A phenylalanine sits on a helix of a GNAT family N-acetyltransferase from Bacillales, offering an aromatic ring amid a largely polar, charged surface. That surface is the target here, and the binder is an antibody Fv. Every structure and binding outcome below comes from computation, and none has been measured.

Target sequence: MEIKTGENKFYIGNDSGDPDAELHYEPTDSKLINIDHTYVSESLRGQGVGEMLVEKVVDYARQEGVQITASCPFAKKELSNRSEFEDVLATK

Starting antibody: VH: QVQLVQSGAEVKKPGASVKVSCKAFGYTSSRQVIHWVRQAPGQGLEWVGWIDPNKGITNYAQKFQGRVTMTRDTSISTAYMELSRLRSDDTAVYYCARPDYYTQAFDIWGQGTMVTVSS VL: DIQMTQSPSSVSASVGDRVTIACRASESVGFFLNWYQQRPGKAPQLLIYAADYLESGVPSRFSGSGSGTDFTLTINSLQPEDFATYYCQQYGGSKDTFGGGTKLEIK

Predicted complex (target, then binder):
């Protein structure tokens, strides 16, 4: 399954329809983005898709030199649970 | 606001089938998977399955495989659940429910459809 | 299918008490666990999603905790309107499962 890049988002599925999965973020500062939403459809559950989306935004943050906060429950818990993400995680 | 409105109560004999409808009002999003959950009188909630109305794919609890069929008519924003070879222990209230896009929990439930199976 | 074991099946308590309800999954569901309240004759209402996030409009005396296989719903300082049946629901696998329910009765 291919993760595609959209405007302030990463997603799986069609770019003009409802995606099967997506992660959305907003810039909150010139060096900070906030992940405010993560969605994985029922048909994609149990395949690690949410984790892949978080990994994708972490890679994006590294490339852009920004840090991440998360208001989305899934992204917040995923970022907190994996020490390899500490380099991009803002504490607040 | 979004509402799920279900068809009316049904009384059936053992061996018959029942088809319950669930119509969505308030908006027509194609990403809404519709779940079905039942509750026998005085008992707990039991998940029956879901249908993806966009893709037409289904996923059923093992207990209902071979007896349940879920379908949809997207032109009228309606999902259906049909249960065949009814038994007295299929007597229950049948709910349709929609997961919220943001919380992914069931925040919108239909009013329930009572199905009574008796001889 | 992932089995959800909910305990206790019923509890008697008084207004003002603190009550704790547990759910245990047969295999890890991560934090993909919701809690619902159901009054007689009504559809369930969402209380808590993602194990510990309070749904909008739910009083702060409700809280959830846990991850993996063990989850807890806590009600601090019970109110008369809290006497209802409570269900957990996992959505970590491809198929959902509800706990058996906990009926909370006035003592």
């Amino acid at each position: 399954m291919e993760i595609k890049t959209g405007e302030n988002k990463f997603y799986i599925g069609n770019d003009s329809g409802d995606p099967d999965a997506e992660l959305h973020y907003e810039p909150t500062d010139s060096k900070l983005i906030n992940i405010d939403h993560t969605y994985v459809s029922e048909s994609l559950r149990g395949q690690g898709v949410g984790e892949m989306l978080v990994e994708k935004v972490v890679d994006y943050a590294r490339q852009e030199g920004v840090q991440i906060t998360a208001s989305c429950p899934f992204a917040k818990k995923e970022l907190s649970n994996r020490s390899e993400f500490e380099d991009v995680l803002a504490t607040k | 606001q979004v509402q799920l409105v279900q068809s009316g109560a049904e009384v059936k004999k053992p061996g018959a089938s029942v088809k319950v409808s669930c119509k969505a009002f308030g908006y027509t999003s194609s990403r809404q998977v519709i779940h079905w959950v039942r509750q026998a009188p005085g008992q707990g909630l039991e998940w029956v399955g879901w249908i993806d109305p966009n893709k037409g794919i289904t996923n059923y609890a093992q207990k209902f495989q071979g007896r349940v069929t879920m379908t949809r008519d997207t032109s009228i924003s309606t999902a259906y659940m049909e249960l065949s070879r009814l038994r007295s222990d299929d007597t229950a209230v049948y709910y349709c429910a929609r997961p919220d896009y943001y919380t992914q929990a069931f925040d919108i439930w239909g009013q329930g459809t009572m199905v009574t199976v008796s001889s | 299918d992932i089995q959800m074991t909910q305990s206790p099946s019923s509890v008697s308590a008084s207004v003002g008490d603190r009550v704790t309800i547990a759910c245990r999954a047969s295999e890890s569901v991560g934090f993909f666990l919701n809690w619902y309240q159901q009054r007689p004759g009504k559809a369930p209402q969402l209380l808590i999603y993602a194990a510990d996030y309070l749904e909008s409009g739910v009083p702060s005396r409700f809280s959830g905790s846990g991850s993996g296989t063990d989850f807890t719903l806590t009600i601090n300082s019970l109110q008369p309107e809290d006497f209802a049946t409570y269900y957990c629901q996992q959505y970590g696998g491809s198929k959902d499962t509800f706990g058996g329910g906990t009926k909370l009765e006035i003592k």

Residues are numbered sequentially along each chain, not by an antibody scheme. In the starting model, the heavy chain faces the target's Asp18, Glu22, His37, Tyr39 and Glu42. The light chain covers that phenylalanine, target Phe74, along with target Arg45 and Lys77.

What happens with aspartate in place of light-chain Phe31?

Result: This is expected to reduce affinity relative to the starting design. The phenylalanine, in CDR-L1, rests against target Phe74 and Lys77. Aspartate forms a salt bridge with the lysine but loses Phe74, which suggests that the charge pair does not repay the lost aromatic contact.

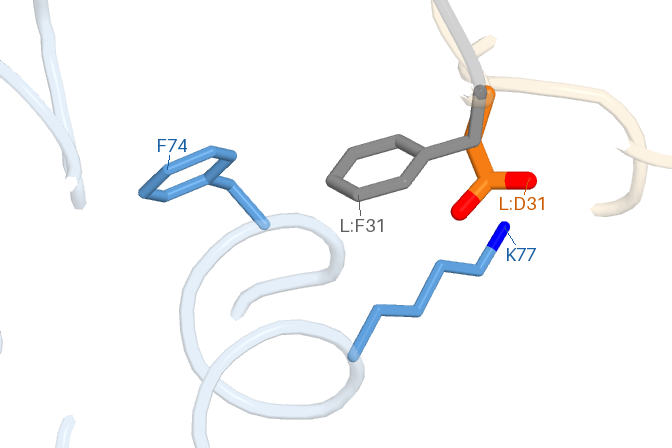
Aspartate in place of light-chain Phe31 beside target Phe74 and Lys77, with the old side chain gray, the new one orange and target residues blue. Only one of the repeated predictions is pictured each time, with dashes for its possible hydrogen bonds; the text counts only contacts that most of the models share.

How about lysine in place of heavy-chain His35, glycine in place of heavy-chain Pro99 and glutamate in place of light-chain Tyr91?

Result: Predicted affinity falls sharply. At the start, His35 hydrogen-bonds to target Glu42, Pro99 grazes it, and Tyr91 lies against target Arg45. The variant cannot be placed reliably on the target, so its contacts are unknown.

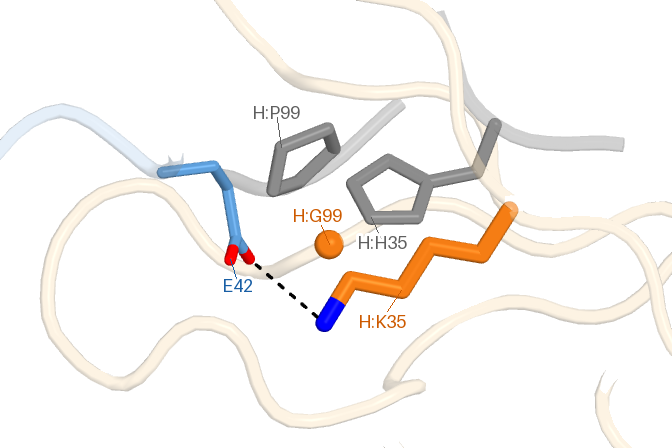
Lysine and glycine in place of heavy-chain His35 and Pro99, with target Glu42.

What if the light chain takes threonine in place of both Phe31 and Asp52, and alanine in place of Gly92?

Result: A large reduction in affinity is expected. The substitutions remove the ring beside target Phe74 and the CDR-L2 salt bridge to target Lys77, and add a methyl group near target Gly46. Any of these could matter, but no dependable complex emerges to tell them apart.

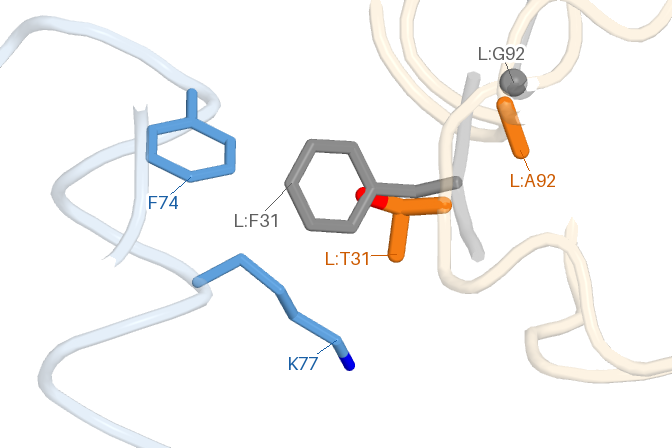
Threonine and alanine in place of light-chain Phe31 and Gly92, with target Phe74 and Lys77.

What follows from asparagine in place of heavy-chain Trp50, histidine in place of heavy-chain Ile57 and tyrosine in place of light-chain Phe31?

Result: This design is expected to reduce affinity greatly. Its binding geometry is uncertain. Trp50, in CDR-H2, ordinarily covers target Glu42 and Ser43, which a small asparagine may struggle to do, though the other substitutions could contribute.

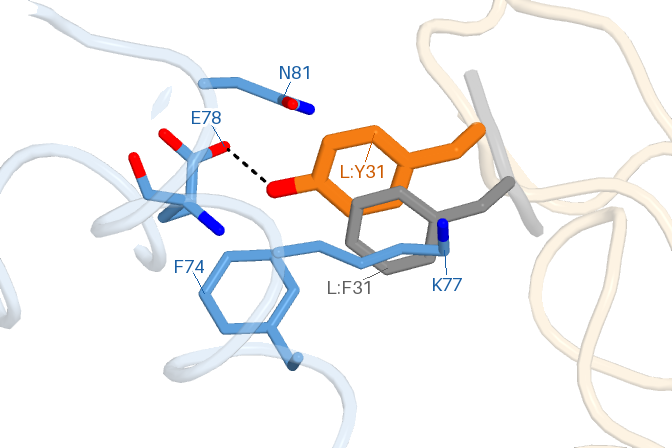
Tyrosine in place of light-chain Phe31, with target Phe74, Lys77, Glu78 and Asn81.

How does the antibody fare with isoleucine in place of heavy-chain Trp50, asparagine in place of heavy-chain Tyr101 and valine in place of light-chain Phe32?

Result: Much weaker binding is predicted. Smaller side chains replace the rings that meet target Glu42, Tyr39 and Phe74, respectively. Lost contact surface is a plausible cause, although the new arrangement is unresolved.

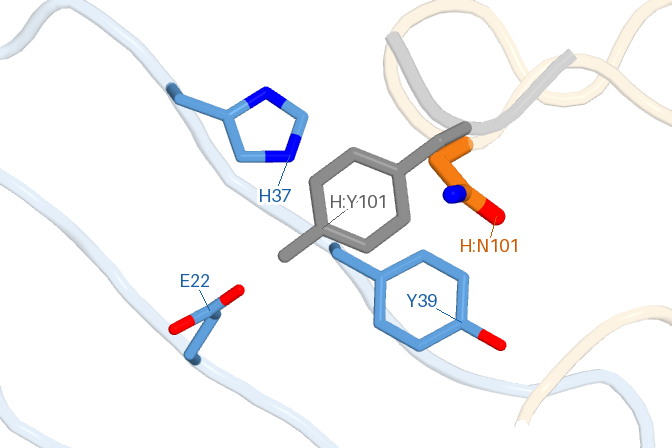
Asparagine in place of heavy-chain Tyr101, overlaid on the earlier design's pose with target Glu22, His37 and Tyr39.

What about threonine in place of heavy-chain Ser30, arginine in place of heavy-chain Tyr101 and proline in place of light-chain Tyr91?

Result: Expected affinity drops steeply. Ser30 only brushes target Asp18, whereas Tyr101 hydrogen-bonds to target Glu22 and His37, and Tyr91 leans on target Arg45. Without a trustworthy model of the variant, the cause stays open.

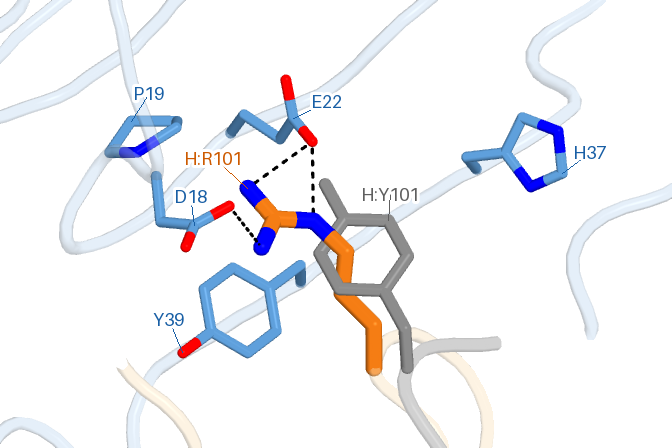
Arginine in place of heavy-chain Tyr101, with target Asp18, Pro19, Glu22, His37 and Tyr39.

What does arginine in place of heavy-chain Tyr101 do alone?

Result: Affinity is expected to stay about the same. This CDR-H3 residue gives up target His37 but keeps target Tyr39. It also reaches the target's Asp18, hydrogen-bonds to its Pro19 backbone and forms a salt bridge with its Glu22. The trade looks even, so arginine alone does not explain the previous loss.

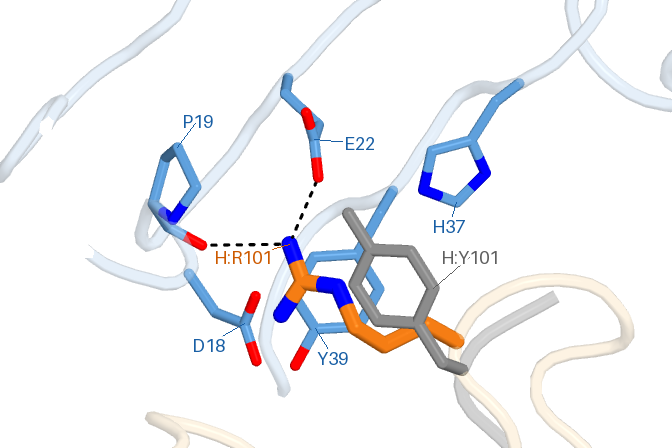
Arginine alone in place of heavy-chain Tyr101, among target Asp18, Pro19, Glu22, His37 and Tyr39.

What is the effect of glutamate in place of heavy-chain Ile57?

Result: Predicted affinity hardly moves. The isoleucine, in CDR-H2, has no consistent contact, and glutamate merely skims target Ser43, probably too lightly to matter. The starting antibody remains the best design so far.

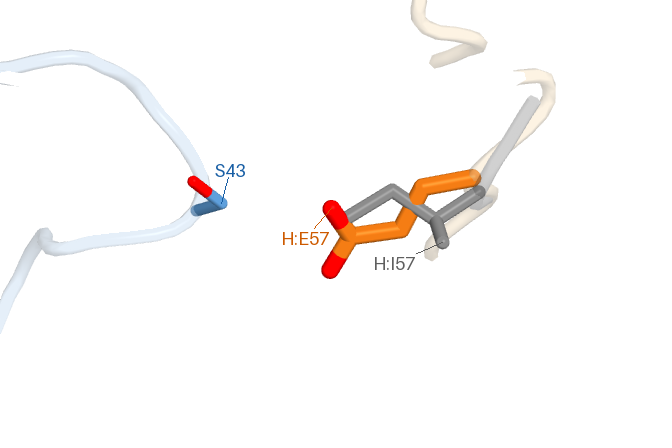
Glutamate in place of heavy-chain Ile57, near target Ser43.

What if the light chain carries tyrosine in place of both Phe32 and Gly92, and threonine in place of Gly93?

Result: The combination is expected to enhance affinity, and it becomes the best design so far. Tyr32 preserves the aromatic contact with target Phe74. In CDR-L3, Tyr92 makes a backbone-to-backbone hydrogen bond with target Gly46, while Thr93 touches the target only lightly. Heavy-chain Gln104 also settles against target Tyr39. Replacing glycines may steady the loop, but no single substitution can take the credit.

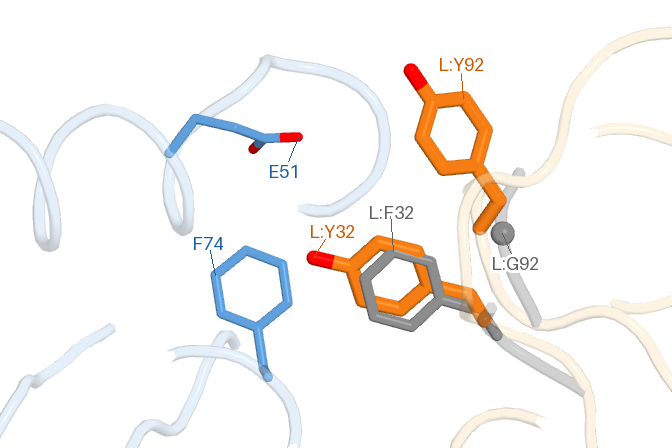
Tyrosines in place of light-chain Phe32 and Gly92, with target Glu51 and Phe74.

On that background, what comes of histidine in place of heavy-chain Tyr102, glutamate in place of light-chain Phe31 and glutamine in place of light-chain Tyr92?

Result: These are expected to reduce affinity substantially. His102 stays against target His37 and adds a hydrogen bond, and Gln92 retains the backbone bond to target Gly46. Glu31 keeps target Lys77 but loses target Asn81, which the phenylalanine reaches in this background. Such modest contact changes do not readily explain so large a loss.

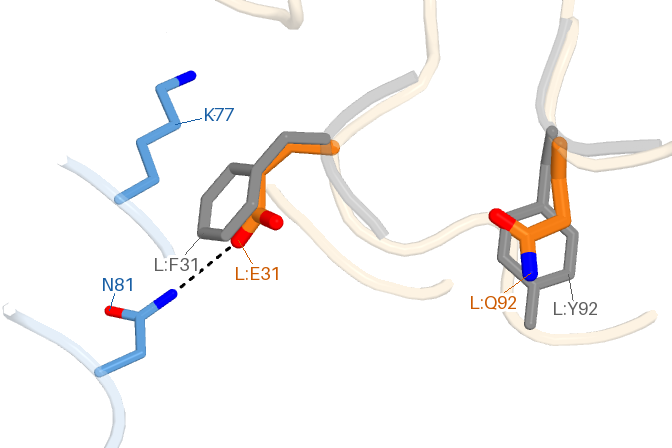
Glutamate and glutamine in place of light-chain Phe31 and Tyr92, with target Lys77 and Asn81.

How about threonine, serine and arginine in place of heavy-chain Ser30, Pro99 and Tyr101, respectively, with leucine in place of light-chain Glu55?

Result: Enhanced affinity is expected, and all four substitutions join the best design so far. Ser99 hydrogen-bonds to target Glu42, which proline's side chain cannot do, and Arg101 again engages target Glu22 and Pro19. Thr30 and Leu55 make no lasting contact. Heavy-chain Gln104 gains target Phe74, while light-chain Tyr91 leaves target Arg45. Since arginine alone is roughly neutral in the starting antibody, serine is a plausible contributor, though it is not tested separately.

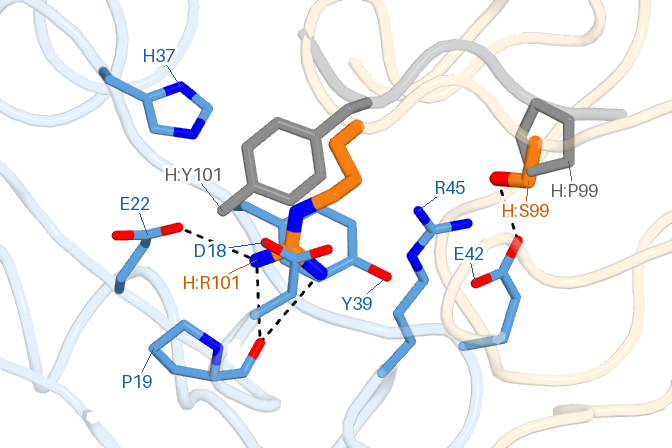
Arginine and serine in place of heavy-chain Tyr101 and Pro99, with target Pro19, Glu22, Tyr39 and Glu42.

What happens with arginine, tyrosine and phenylalanine in place of heavy-chain Trp50, Arg101 and Tyr102, respectively, plus isoleucine in place of light-chain Tyr91?

Result: Affinity is predicted to fall far below that of the best design so far. Arg50 keeps target Glu42 but loses target Ser43, and Ile91 meets target Arg45 instead of target Phe74. Tyr101 recovers its original contacts, and Phe102 stays on target His37. Elsewhere, heavy-chain His35 sits less snugly on Glu42, and heavy-chain Gln104 lets go of target Thr38 and Tyr39, suggesting that the disruption spreads beyond the substituted positions.

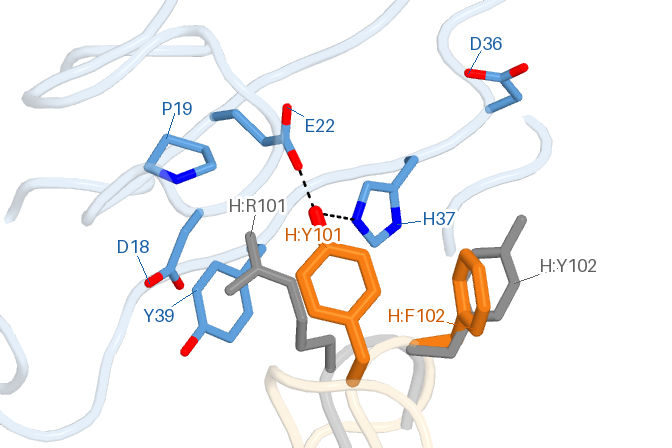
Tyrosine and phenylalanine in place of heavy-chain Arg101 and Tyr102, with target Glu22, His37 and Tyr39.

What does aspartate in place of light-chain Thr93 do?

Result: It leaves expected affinity essentially unchanged. Either side chain just grazes target Arg45 and Gly46, and the new negative charge forms no salt bridge with the arginine. Threonine stays.

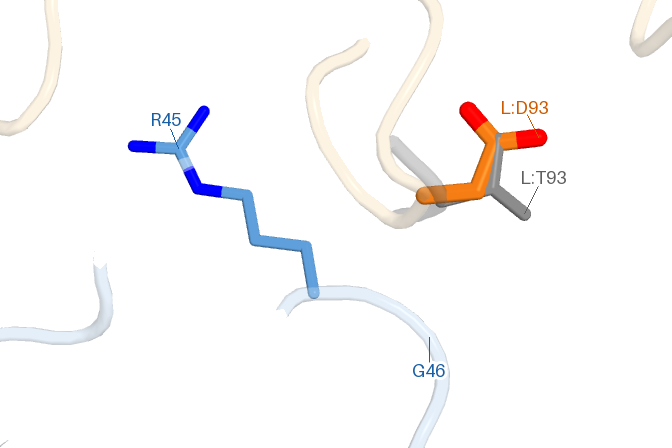
Aspartate in place of light-chain Thr93, near target Arg45 and Gly46.

What about arginine in place of heavy-chain His35, tryptophan in place of heavy-chain Gln104 and leucine in place of light-chain Phe31?

Result: A severe loss of affinity is predicted. In the best design so far, Gln104 hydrogen-bonds to the target's Thr38 backbone and Arg45 while nestling against its Tyr39 and Phe74. Bulky tryptophan may not fit there, but partners of target Glu42 and Lys77 change too, and the variant yields no reliable complex.

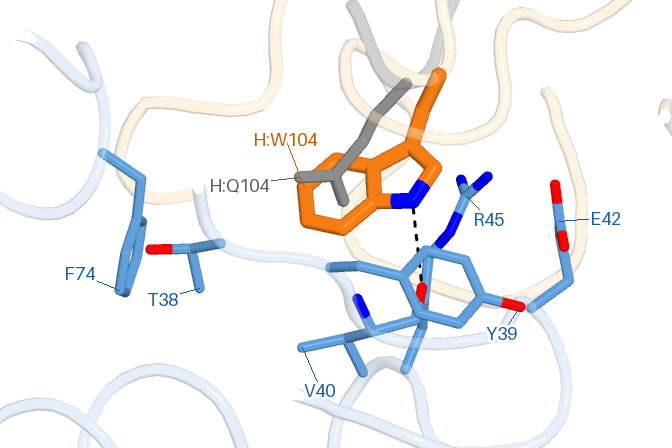
Tryptophan in place of heavy-chain Gln104, with target Thr38, Tyr39, Arg45 and Phe74.

How does proline in place of light-chain Tyr91 fare by itself?

Result: The substitution is expected to reduce affinity. The tyrosine ring's contact with target Phe74 gives way to a backbone hydrogen bond with target Arg45. Heavy-chain Arg101 also loses target Asp18 and Pro19, so the cost may reflect both the missing ring and a shift in how the antibody sits.

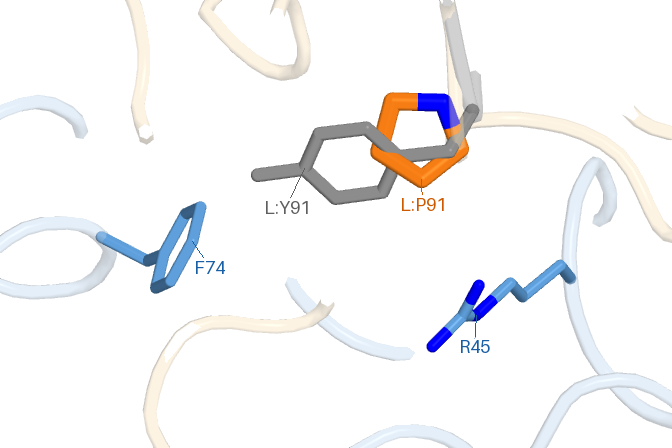
Proline in place of light-chain Tyr91, with target Arg45 and Phe74.

What happens with lysine in place of light-chain Gly30?

Result: This is expected to enhance affinity, and the lysine is kept. Glycine at this CDR-L1 position has no stable contact, whereas the long, positive side chain forms salt bridges with target Glu51 and Glu78. These appear to outweigh a lost contact between heavy-chain Arg31 and target Asp18.

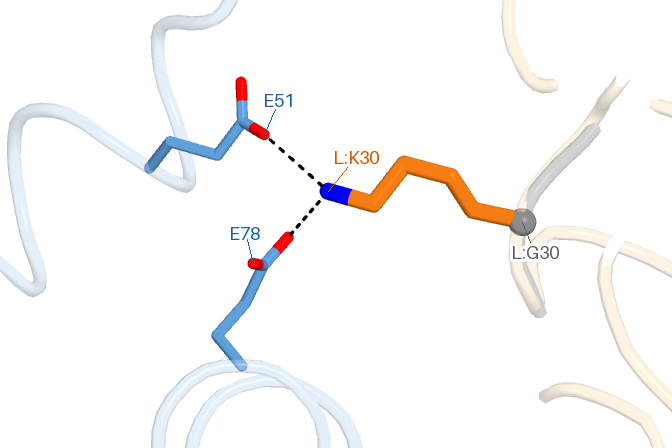
Lysine in place of light-chain Gly30, with target Glu51 and Glu78.

That design is the best overall, with a confidently modelled interface and a predicted affinity far above the starting antibody's. It carries forward heavy-chain Thr30, Ser99 and Arg101, and light-chain Lys30, Tyr32, Leu55, Tyr92 and Thr93.

Final antibody: VH: QVQLVQSGAEVKKPGASVKVSCKAFGYTSTRQVIHWVRQAPGQGLEWVGWIDPNKGITNYAQKFQGRVTMTRDTSISTAYMELSRLRSDDTAVYYCARSDRYTQAFDIWGQGTMVTVSS VL: DIQMTQSPSSVSASVGDRVTIACRASESVKFYLNWYQQRPGKAPQLLIYAADYLLSGVPSRFSGSGSGTDFTLTINSLQPEDFATYYCQQYYTSKDTFGGGTKLEIK

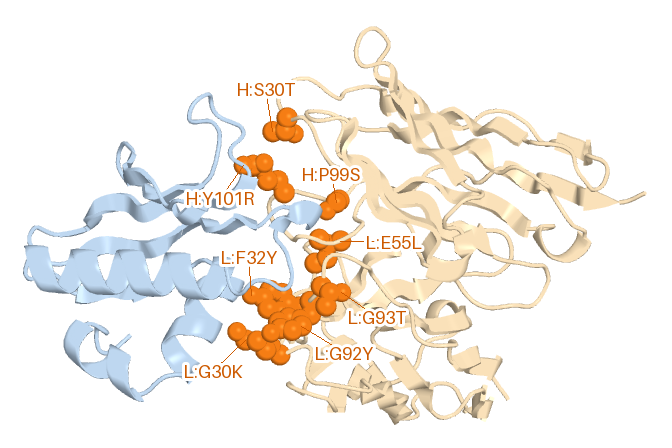
The final complex, with the target pale blue, the antibody pale orange and side chains that differ from the start as orange spheres.

For this target, the predictions favor aromatic rings around its Phe74, supplied by light-chain Phe31, Tyr32, Tyr49 and Tyr91. They also favor opposite charges that actually reach their partners: light-chain Lys30 for target Glu51 and Glu78, light-chain Asp52 for target Lys77, and heavy-chain Lys55 for target Asp20. At heavy-chain position 101, either arginine or tyrosine can serve target Glu22.

Target Glu42 suits hydrogen-bond donors, here heavy-chain His35 and Ser99, with heavy-chain Val33 and Trp50 as cover. The target's backbone offers further holds, at Thr38 for the amide of heavy-chain Gln104 and at Gly46 for the backbone of light-chain Tyr92.

The predictions disfavor trading the rings beside target Phe74 for aspartate at light-chain position 31 or proline at light-chain position 91. Replacing heavy-chain His35, Trp50 or Gln104 also looks risky, although that evidence comes only from designs with several substitutions.